# Nanobody against a Bacillaceae FAS1-like dehydratase domain protein: design trials

This site sets two chemical demands side by side. Its middle is greasy and aromatic, which favors nonpolar side chains that can exclude water, while its rim carries acids, a lysine, histidines and exposed loop backbone, which need polar partners. A binder has to satisfy both with the same few loops.

The target is a FAS1-like dehydratase domain-containing protein from Bacillaceae, and the sequence used may be one domain of it. The binder is a nanobody. All structures and outcomes here are computed by a structure prediction model; none has been tested in the laboratory. Numbering runs sequentially along each chain, not by an antibody scheme.

Target sequence: MTQLLEGRRSEVVDITVTEQMVRDYLEVIGADMEQLHIPVTMPFIFWHKLETPWLHNAGTLVHGEQAFMTHVPLSIGSTYQCHVEVKRARTKGSMQFLEHVLEVKDGDQLMCESISTIIVIGGGSK

Starting nanobody, the first baseline: QVQLVESVGGLVQPGDSLRLSCAASGPLFFIPLMAWFRQVPGKEREFVSHISFDGETNYADSVEGRFTISRDSAKRTVYLQMNTLAPEDTAAYYCAAQYFSQRSYEDFSYYQSWGQGTLVTVSS

A model of the two together, with the target as the first chain:
Amino acid sequence: MTQLLEGRRSEVVDITVTEQMVRDYLEVIGADMEQLHIPVTMPFIFWHKLETPWLHNAGTLVHGEQAFMTHVPLSIGSTYQCHVEVKRARTKGSMQFLEHVLEVKDGDQLMCESISTIIVIGGGSK
Amino acid sequence: QVQLVESVGGLVQPGDSLRLSCAASGPLFFIPLMAWFRQVPGKEREFVSHISFDGETNYADSVEGRFTISRDSAKRTVYLQMNTLAPEDTAAYYCAAQYFSQRSYEDFSYYQSWGQGTLVTVSS
């Protein structure tokens, strides 16, 4: 029976956006480092601090579409509550299309979102 | 999708040093955790070392103090400096990458991309 993954979510983790974290990210994307800023794409790397066990041993994973939404810009030095959730899941043949939304929050304020479609090929069980 | 290309390994003598490299490519918006595993025929793949997006490193007990993992400033090439090599270090060495969670670095089942492996032989 194929496991329904829609609604799966990580624990909420507090993530502090440090100056070093920003410097490291800017270096990787080749951006100007003279005046530090948080690129709109940076929230994706907060996933590194989260656990998404439903992707563990899930089969072949392909990173599909990626989008970012910024509602309120992040600040260097600030701490945010972050988690990722599978907002939509659909199955087509042997593939599962899982829309993951990583939310970055300050209390009740949604700051930004990283929206990742992960395609799982050949995974699952009866 | 991260693609991994490993350097050529080699045949060396006990006590020699060897440096492996692994070049990774992928979307510009993430920094993968990069790791080295090794495998001796008839055994499971064994964790050797990793470097996370934020520069954290860890080593298997069997290599700590002798091996050093590092990466270039662009975070796209990872290196494994292997010093004081011994016959028991003979194995196929694999580069691997995690894109998402980076908290289960010793568990090979969490890695999404793998190199084809490179043979390191330390004569006995």
């Amino acid at each position: 029976m194929t496991q329904l993954l829609e609604g799966r979510r990580s624990e909420v983790v507090d993530i502090t956006v440090t100056e070093q974290m920003v410097r490291d990210y800017l270096e990787v994307i080749g951006a100007d480092m003279e005046q530090l800023h948080i690129p709109v794409t940076m929230p994706f790397i907060f996933w590194h601090k989260l656990e998404t066990p439903w992707l563990h041993n899930a089969g072949t994973l392909v990173h599909g579409e990626q989008a970012f939404m910024t509602h309120v810009p992040l600040s260097i030095g600030s701490t945010y509550q972050c988690h990722v959730e599978v907002k939509r899941a659909r199955t087509k043949g042997s593939m599962q299309f899982l829309e993951h939304v990583l939310e970055v929050k300050d209390g009740d304020q949604l700051m930004c979102e990283s929206i990742s479609t992960i395609i799982v090929i050949g995974g699952g069980s009866k | 999708q991260v693609q991994l290309v490993e350097s050529v390994g080699g045949l060396v003598q006990p006590g020699d040093s060897l440096r492996l490299s692994c070049a990774a490519s992928g979307p510009l918006f993430f920094i993968p955790l990069m790791a080295w595993f090794r495998q001796v025929p008839g055994k499971e793949r064994e964790f050797v070392s990793h470097i996370s997006f934020d520069g954290e490193t860890n080593y298997a007990d069997s290599v700590e103090g002798r091996f050093t993992i590092s990466r270039d400033s662009a975070k796209r090439t990872v290196y494994l400096q292997m010093n004081t090599l011994a016959p028991e270090d003979t194995a196929a060495y694999y580069c691997a990458a995690q894109y998402f969670s980076q908290r289960s670095y010793e568990d090979f089942s969490y890695y999404q991309s793998w190199g084809q492996g490179t043979l390191v032989t330390v004569s006995s």

In the starting model, binder Phe100 in CDR3 packed on target Phe44, Trp47 and Ile118, the nonpolar middle. Around it, binder Asp54 (CDR2) and Arg103 (CDR3) formed salt bridges with target Lys49 and Glu51, and binder Gln102 bonded to target His48. CDR1 lay along the target helices, with Phe29 reaching Phe44 and Phe68. Each trial below changed the baseline of its moment.

**Trial 1.** The changes were L28V, S52G, Q98R and F100N. Leu28 had only grazed target Ile29, Ser52 and Gln98 had no steady target contact, and Phe100 filled the nonpolar middle. Predicted affinity decreased, and the baseline stayed. The model gave no reliable placement for the new side chains. A likely reason is that polar Asn100 is a poor substitute for an aromatic ring beside Phe44 and Trp47.

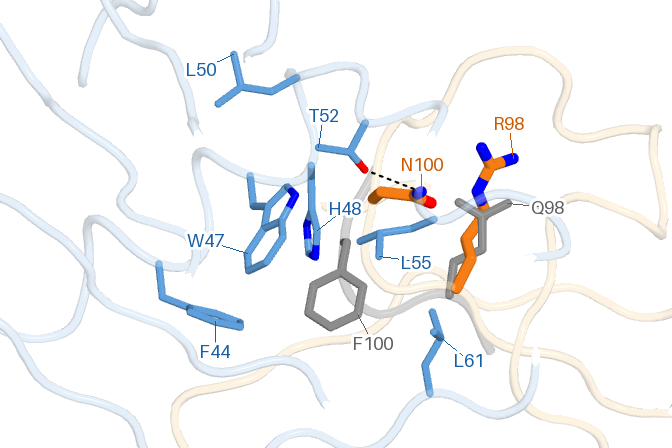
Changes F100N and Q98R near target Phe44, Trp47 and Leu61, with the old side chain in gray, the new one in orange and target residues in blue. Each close-up shows one of several predicted models, with close polar atoms joined by dashes; the text follows the consensus of the predictions, so the two can differ.

**Trial 2.** This trial joined L28T, P32A and S101G. Leu28 grazed target Ile29, Pro32 touched nothing steadily, and the Ser101 side chain hydrogen-bonded to the backbone of Leu50. The set is predicted to be harmless, with no real difference, and was not carried forward. Ala32 now packed on target His48, and Gly101 made a backbone-to-backbone hydrogen bond with Trp47, while Ile31 lost its packing on Val28. Gains and losses probably offset each other.

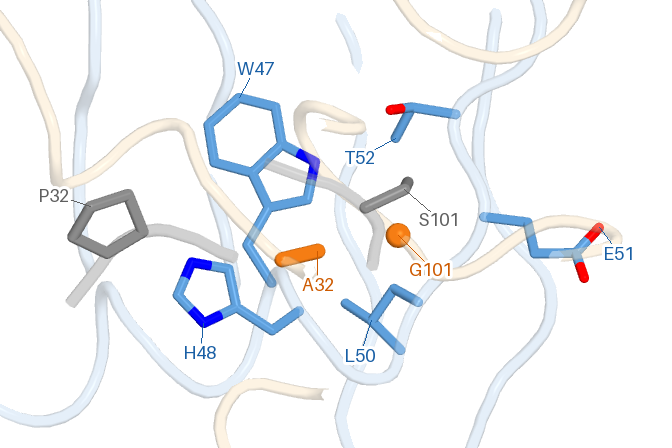
Changes S101G and P32A near target Trp47, His48 and Leu50.

**Trial 3.** L28I, F29P and Y110F were made together. Phe29 had packed on a group of target residues including Thr41, Phe44 and Phe68, with a backbone hydrogen bond to Tyr25; Tyr110 had packed on His56. The variant is expected to be a weaker binder, so the baseline stood. Its interface could not be modelled with confidence. Pro29 lacks the aromatic ring that had covered those residues, which may have contributed.

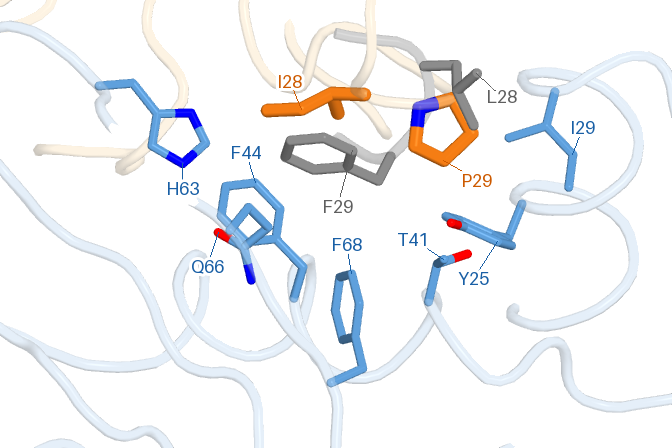
Changes F29P and L28I near target Tyr25, Phe44 and Phe68.

**Trial 4.** Here S101N, Q102F, Y110R and Q112K were combined. Ser101 bonded to the Leu50 backbone, Gln102 packed on and hydrogen-bonded to His48, Tyr110 packed on His56, and Gln112 packed on Leu61. The combination is predicted to diminish binding and was dropped. No dependable new contacts emerged. Phe102 cannot hydrogen-bond through its side chain as Gln102 could, a plausible part of the loss.

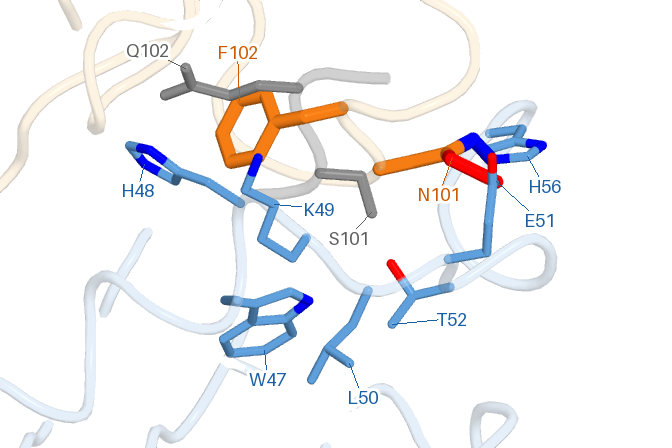
Changes S101N and Q102F near target His48, Leu50 and Glu51.

**Trial 5.** The changes were D54Y, S101T and Y110A, replacing the salt bridge to Lys49, the side-chain bond to the Leu50 backbone and the packing on His56. Predicted affinity was essentially unchanged, and the baseline was kept. Tyr54 packed on Met21 and Lys49 and hydrogen-bonded to the Ile45 backbone; Thr101 made only light contacts, and Ala110 none that lasted. Tyr54's new contacts may have made up for the lost charge pair.

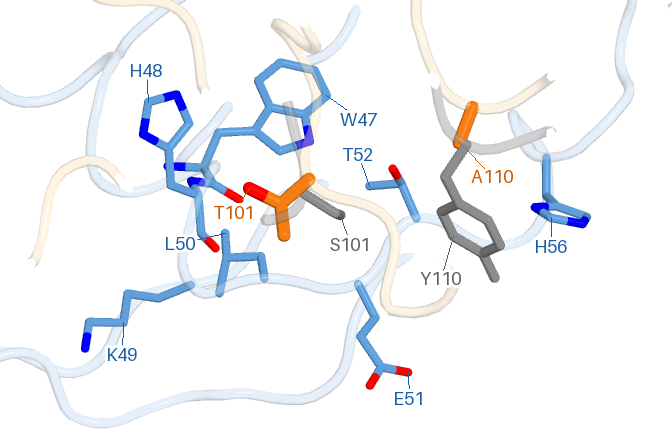
Changes S101T and Y110A near target His48, Leu50 and His56.

**Trial 6.** F53M, F100R and S109A were tried together. Phe53 had packed on Ile45 and His48, Phe100 on the nonpolar middle, and Ser109 had hydrogen-bonded to His56. The set is predicted to be very harmful, and the baseline remained. The new side chains had no trustworthy placement. Arg100 would bring a positive charge to a mostly nonpolar surface, which probably carries a heavy cost.

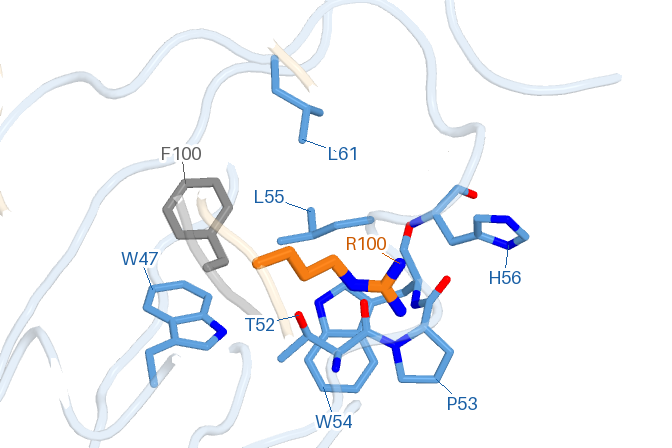
Change F100R, laid onto the earlier design's pose, near target Trp47, Leu55 and Leu61.

**Trial 7.** This trial made F29Q, D54Y, F100I and Q112V. The old residues covered Phe44 and its neighbors, paired with Lys49, filled the nonpolar middle and packed on Leu61. No meaningful change in binding was predicted, and nothing was carried forward. Gln29 kept only its backbone bond to Tyr25, but Phe30 gained packing on Gln66 and Phe68. Tyr54 packed on Met21, His48 and Lys49, Ile100 on Trp47, Leu55 and Ile118, and Val112 on Leu61. Ile100 is still nonpolar, which may be why the middle tolerated it.

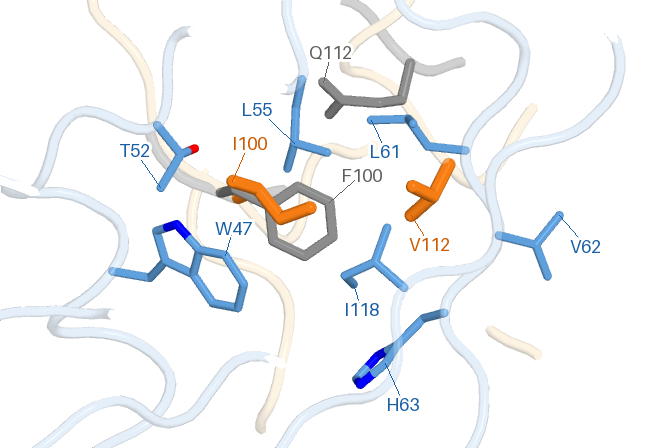
Changes F100I and Q112V near target Trp47, Leu61 and Ile118.

**Trial 8.** F53Y, F100L and R103F came together. Phe53 packed on Ile45 and His48, Phe100 on the nonpolar middle, and Arg103 paired with Glu51. The trio is expected to hurt, and the baseline was retained. The model did not settle on an interface. Phe103 can neither pair with the acid of Glu51 nor hydrogen-bond to it, a likely contributor.

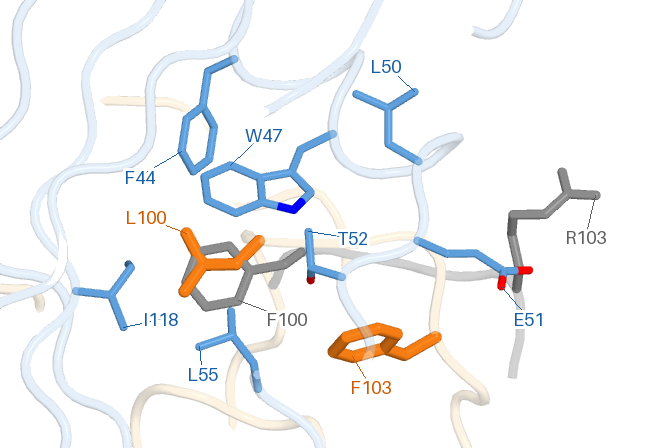
Changes F100L and R103F near target Phe44, Trp47 and Glu51.

**Trial 9.** The changes were F30L, I31Y, S101G and Y110R. Phe30 packed on Phe44; Ile31 packed on Val28, with a backbone bond to His48; Ser101 bonded to the Leu50 backbone; Tyr110 packed on His56. Predicted affinity increased, and all four changes entered the new baseline. Leu30 reached Phe44 and His63, and Tyr31 reached Tyr25, Val28 and Ile45 while keeping its backbone bond. Arg110 packed on Leu55 and His56, and its side chain bonded to the Leu55 backbone. The larger, aromatic Tyr31 may have helped by covering more of the helix, though the four were not separated.

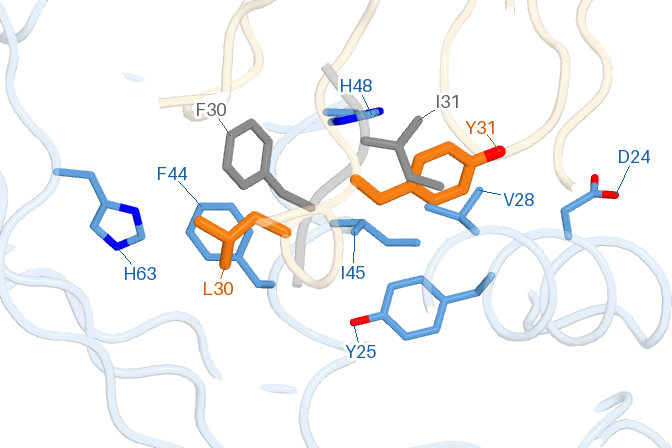
Changes I31Y and F30L near target Tyr25, Val28 and Ile45.

**Trial 10.** D54N, F100L, R103K and S104E were made on this new baseline. Asp54 paired with Lys49, Phe100 now also packed on Leu61 and His63, Arg103 held Glu51 through a backbone bond, and Ser104 grazed Glu51 and His56. A large drop in affinity was predicted, and the changes were discarded. The new contacts could not be read. Glu104 would put a second negative charge near Glu51, so repulsion is one possible cause.

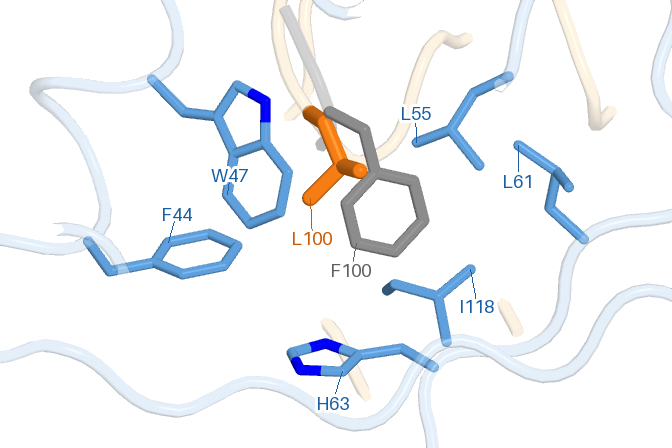
Change F100L near target Phe44, Trp47 and Leu61.

**Trial 11.** This trial combined L28I, Y99F and F108P. Leu28 packed on Val28, Tyr99 on Phe44, and Phe108 touched nothing steadily. The variant is expected to be a weaker binder, and the baseline held. Ile28 lost its steady contact and Phe99 only brushed Leu61. Arg110 gained a bond to His56, but Phe29 lost its backbone bond to Tyr25 and Tyr31 its packing there. The weakened CDR1 contacts probably outweighed the gain.

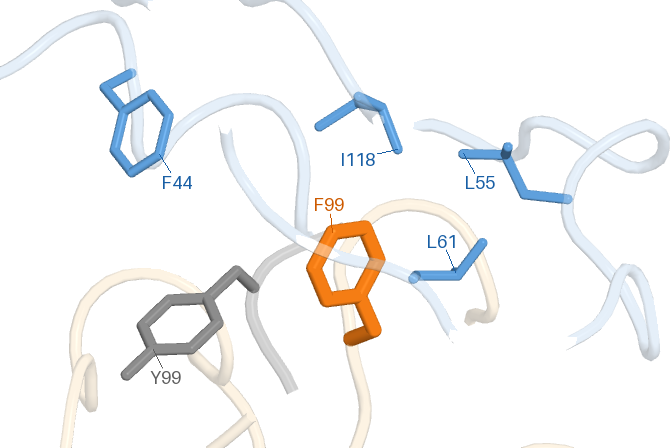
Change Y99F near target Phe44, Leu61 and Ile118.

**Trial 12.** L28I, P32A and F100S were introduced. Leu28 packed on Val28, Pro32 lightly touched His48, and Phe100 filled the nonpolar middle. The set is predicted to diminish binding greatly, so the baseline stayed put. No firm interface was modelled. Ser100 is small and polar, and would probably leave much of the middle uncovered.

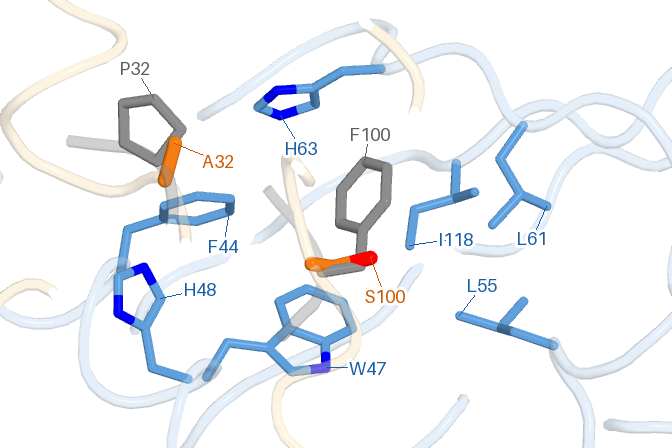
Changes F100S and P32A, laid onto the earlier design's pose, near target Phe44, Trp47 and His48.

**Trial 13.** The changes were L28M, Y99F and R103F, at residues that packed on Val28, packed on Phe44 and held Glu51 by a backbone bond. They are predicted to be harmful together, and were not kept. Met28 moved to Ile29, Phe99 only skimmed Phe44, and Phe103 packed on Leu55 and His56. Tyr31 lost its packing on Tyr25 and Ile45 and its backbone bond to His48. Phe103 again offered Glu51 no polar partner, which may have added to the loss.

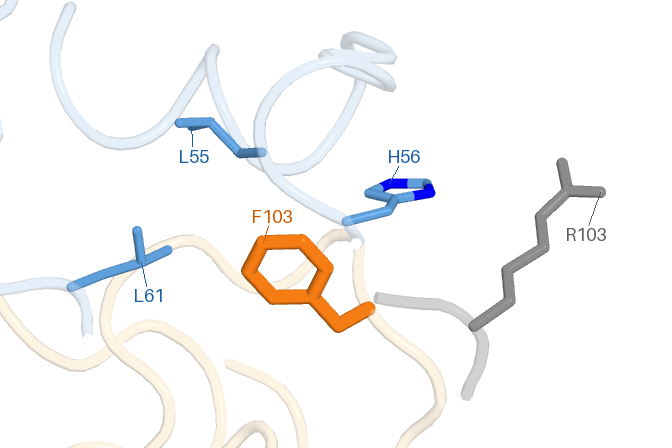
Change R103F, with the old binder laid onto the new pose, near target Leu55, His56 and Leu61.

**Trial 14.** Y31I, F100N, G101S and R110Y were combined, three of them restoring starting residues. Tyr31 packed along the helix, Phe100 filled the middle, Gly101 lightly touched Trp47, His48 and Leu50, and Arg110 held Leu55 and His56. Predicted affinity decreased sharply, and the baseline was unchanged. No reliable contacts replaced the old ones. Polar Asn100 in the nonpolar middle is a likely contributor.

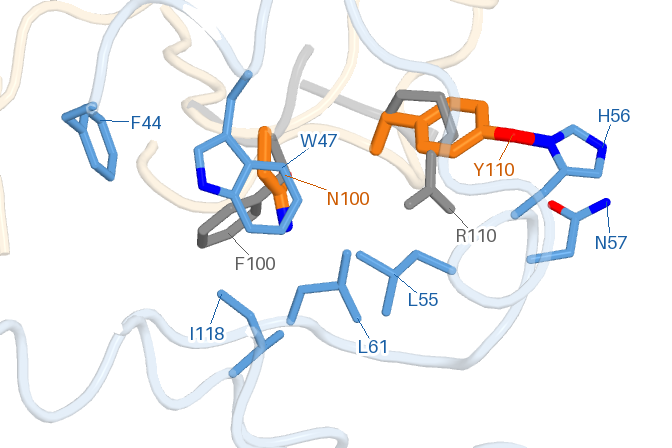
Changes F100N and R110Y near target Phe44, Trp47 and His56.

**Trial 15.** Here L28I, L33P and R103S were made. Leu28 packed on Val28, Leu33 packed on His48 with a backbone bond to it, and Arg103 held Glu51 by its backbone. The trio is predicted to boost binding, and became part of the baseline. Ile28 packed on Val28 and Ile29, Pro33 kept its packing, and the Ser103 side chain hydrogen-bonded to Glu51. Arg110 also bonded to His56, although Asp54 lost its packing on Met21 and Lys49. With contacts both won and lost, the model doesn't clearly explain the gain.

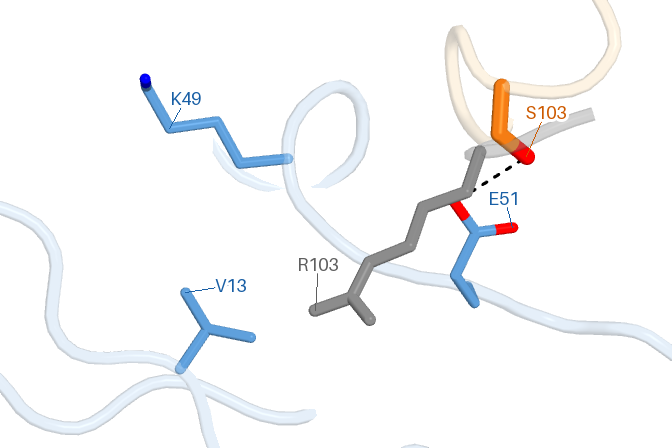
Change R103S near target Val13, Lys49 and Glu51.

**Trial 16.** I28K, F29I, L30F and Y31I altered four neighbors in CDR1. Ile28 packed on Val28 and Ile29; Phe29 on Thr41, Gln66 and Phe68; Leu30 on Phe44 and His63; Tyr31 on Tyr25, Val28 and Ile45. The combination is expected to be a far weaker binder, and the baseline was left alone. Lys28 kept only Ile29, Ile29 of the binder made just light contacts, Phe30 kept Phe44, and Ile31 lost Ile45. A charged Lys28 is probably ill suited to the nonpolar Val28 nearby.

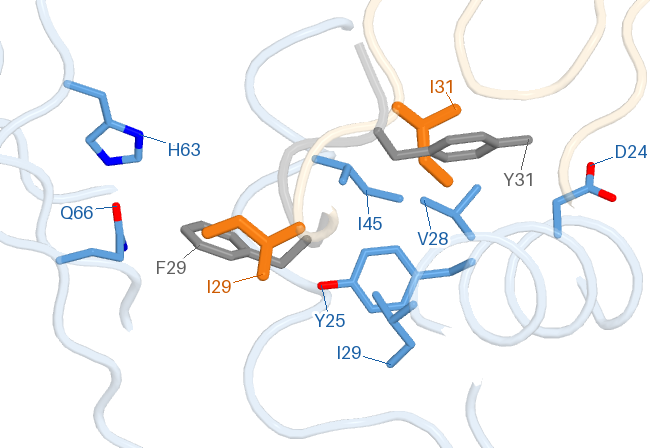
Changes F29I and Y31I near target Tyr25, Val28 and Ile45.

**Trial 17.** The changes were P32A, Y99F and Q112N. Pro32 lightly touched His48, Tyr99 had no steady contact, and Gln112 packed on Leu61. Together they are predicted to be helpful, and all three joined the baseline. Ala32 packed on His48, Phe99 made a backbone bond to His56, and Asn112 only brushed His56 and Leu61. Because the whole pose shifted, the gain can't be pinned to any one of them.

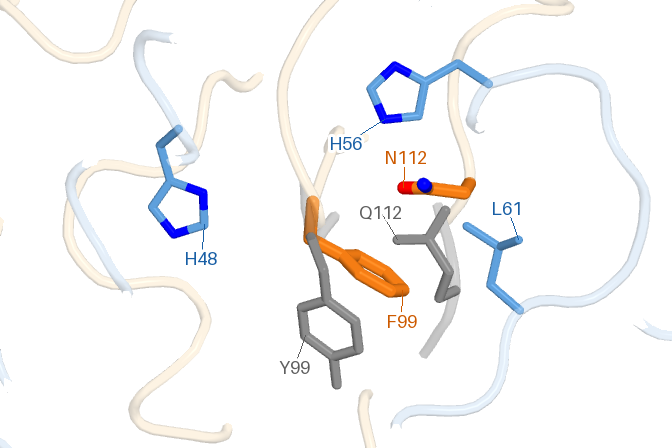
Changes Y99F and Q112N near target His48, His56 and Leu61.

The last baseline is the best design overall, and is predicted to bind far more strongly than the start.

Final nanobody: QVQLVESVGGLVQPGDSLRLSCAASGPIFLYAPMAWFRQVPGKEREFVSHISFDGETNYADSVEGRFTISRDSAKRTVYLQMNTLAPEDTAAYYCAAQFFGQSSYEDFSRYNSWGQGTLVTVSS

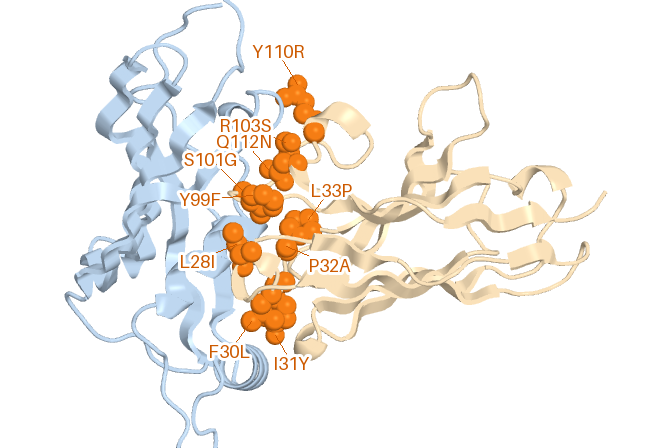
The whole final complex, with the target in pale blue, the binder in pale orange and side chains that differ from the start as orange spheres.

## What this target wants from a binder

The predictions favor a large nonpolar side chain at binder position 100, where Phe packs on target Phe44, Trp47, Leu61, His63 and Ile118. Ile was tolerated in one mixture. Asn, Ser and Arg appeared only in losing sets, as did Leu, so polar or charged groups are best avoided there, though none was tested alone.

In CDR1, Tyr31 suits the helix: in the final model it packs on Met21, Asp24 and Ile45 and hydrogen-bonds to Asp24. Leu30 covers Tyr25, Val28 and Ile45. Returning Tyr31 to Ile accompanied large losses, again among other changes. Position 28 favors a nonpolar residue; Ile was kept, but it also appeared in losing sets, so its value seems to depend on context. Small Ala32 and Pro33 fit against His48.

The rim favors polar partners. Asp54 pairs with Lys49, although Tyr was tolerated; Gln102 bonds to the Lys49 backbone; and Ser103 bonds to His56 after the shift in pose. Phe at 103 is worth avoiding, having lost in both its trials. Arg110 packs on His56 and Asn57, but it lost in one early mixture and won in another, so it is no guarantee. Gly101 leaves room for backbone bonding to His56. The safest reading is a nonpolar anchor at 100, an aromatic residue at 31 and a polar rim, with the smaller changes treated as dependent on their neighbors.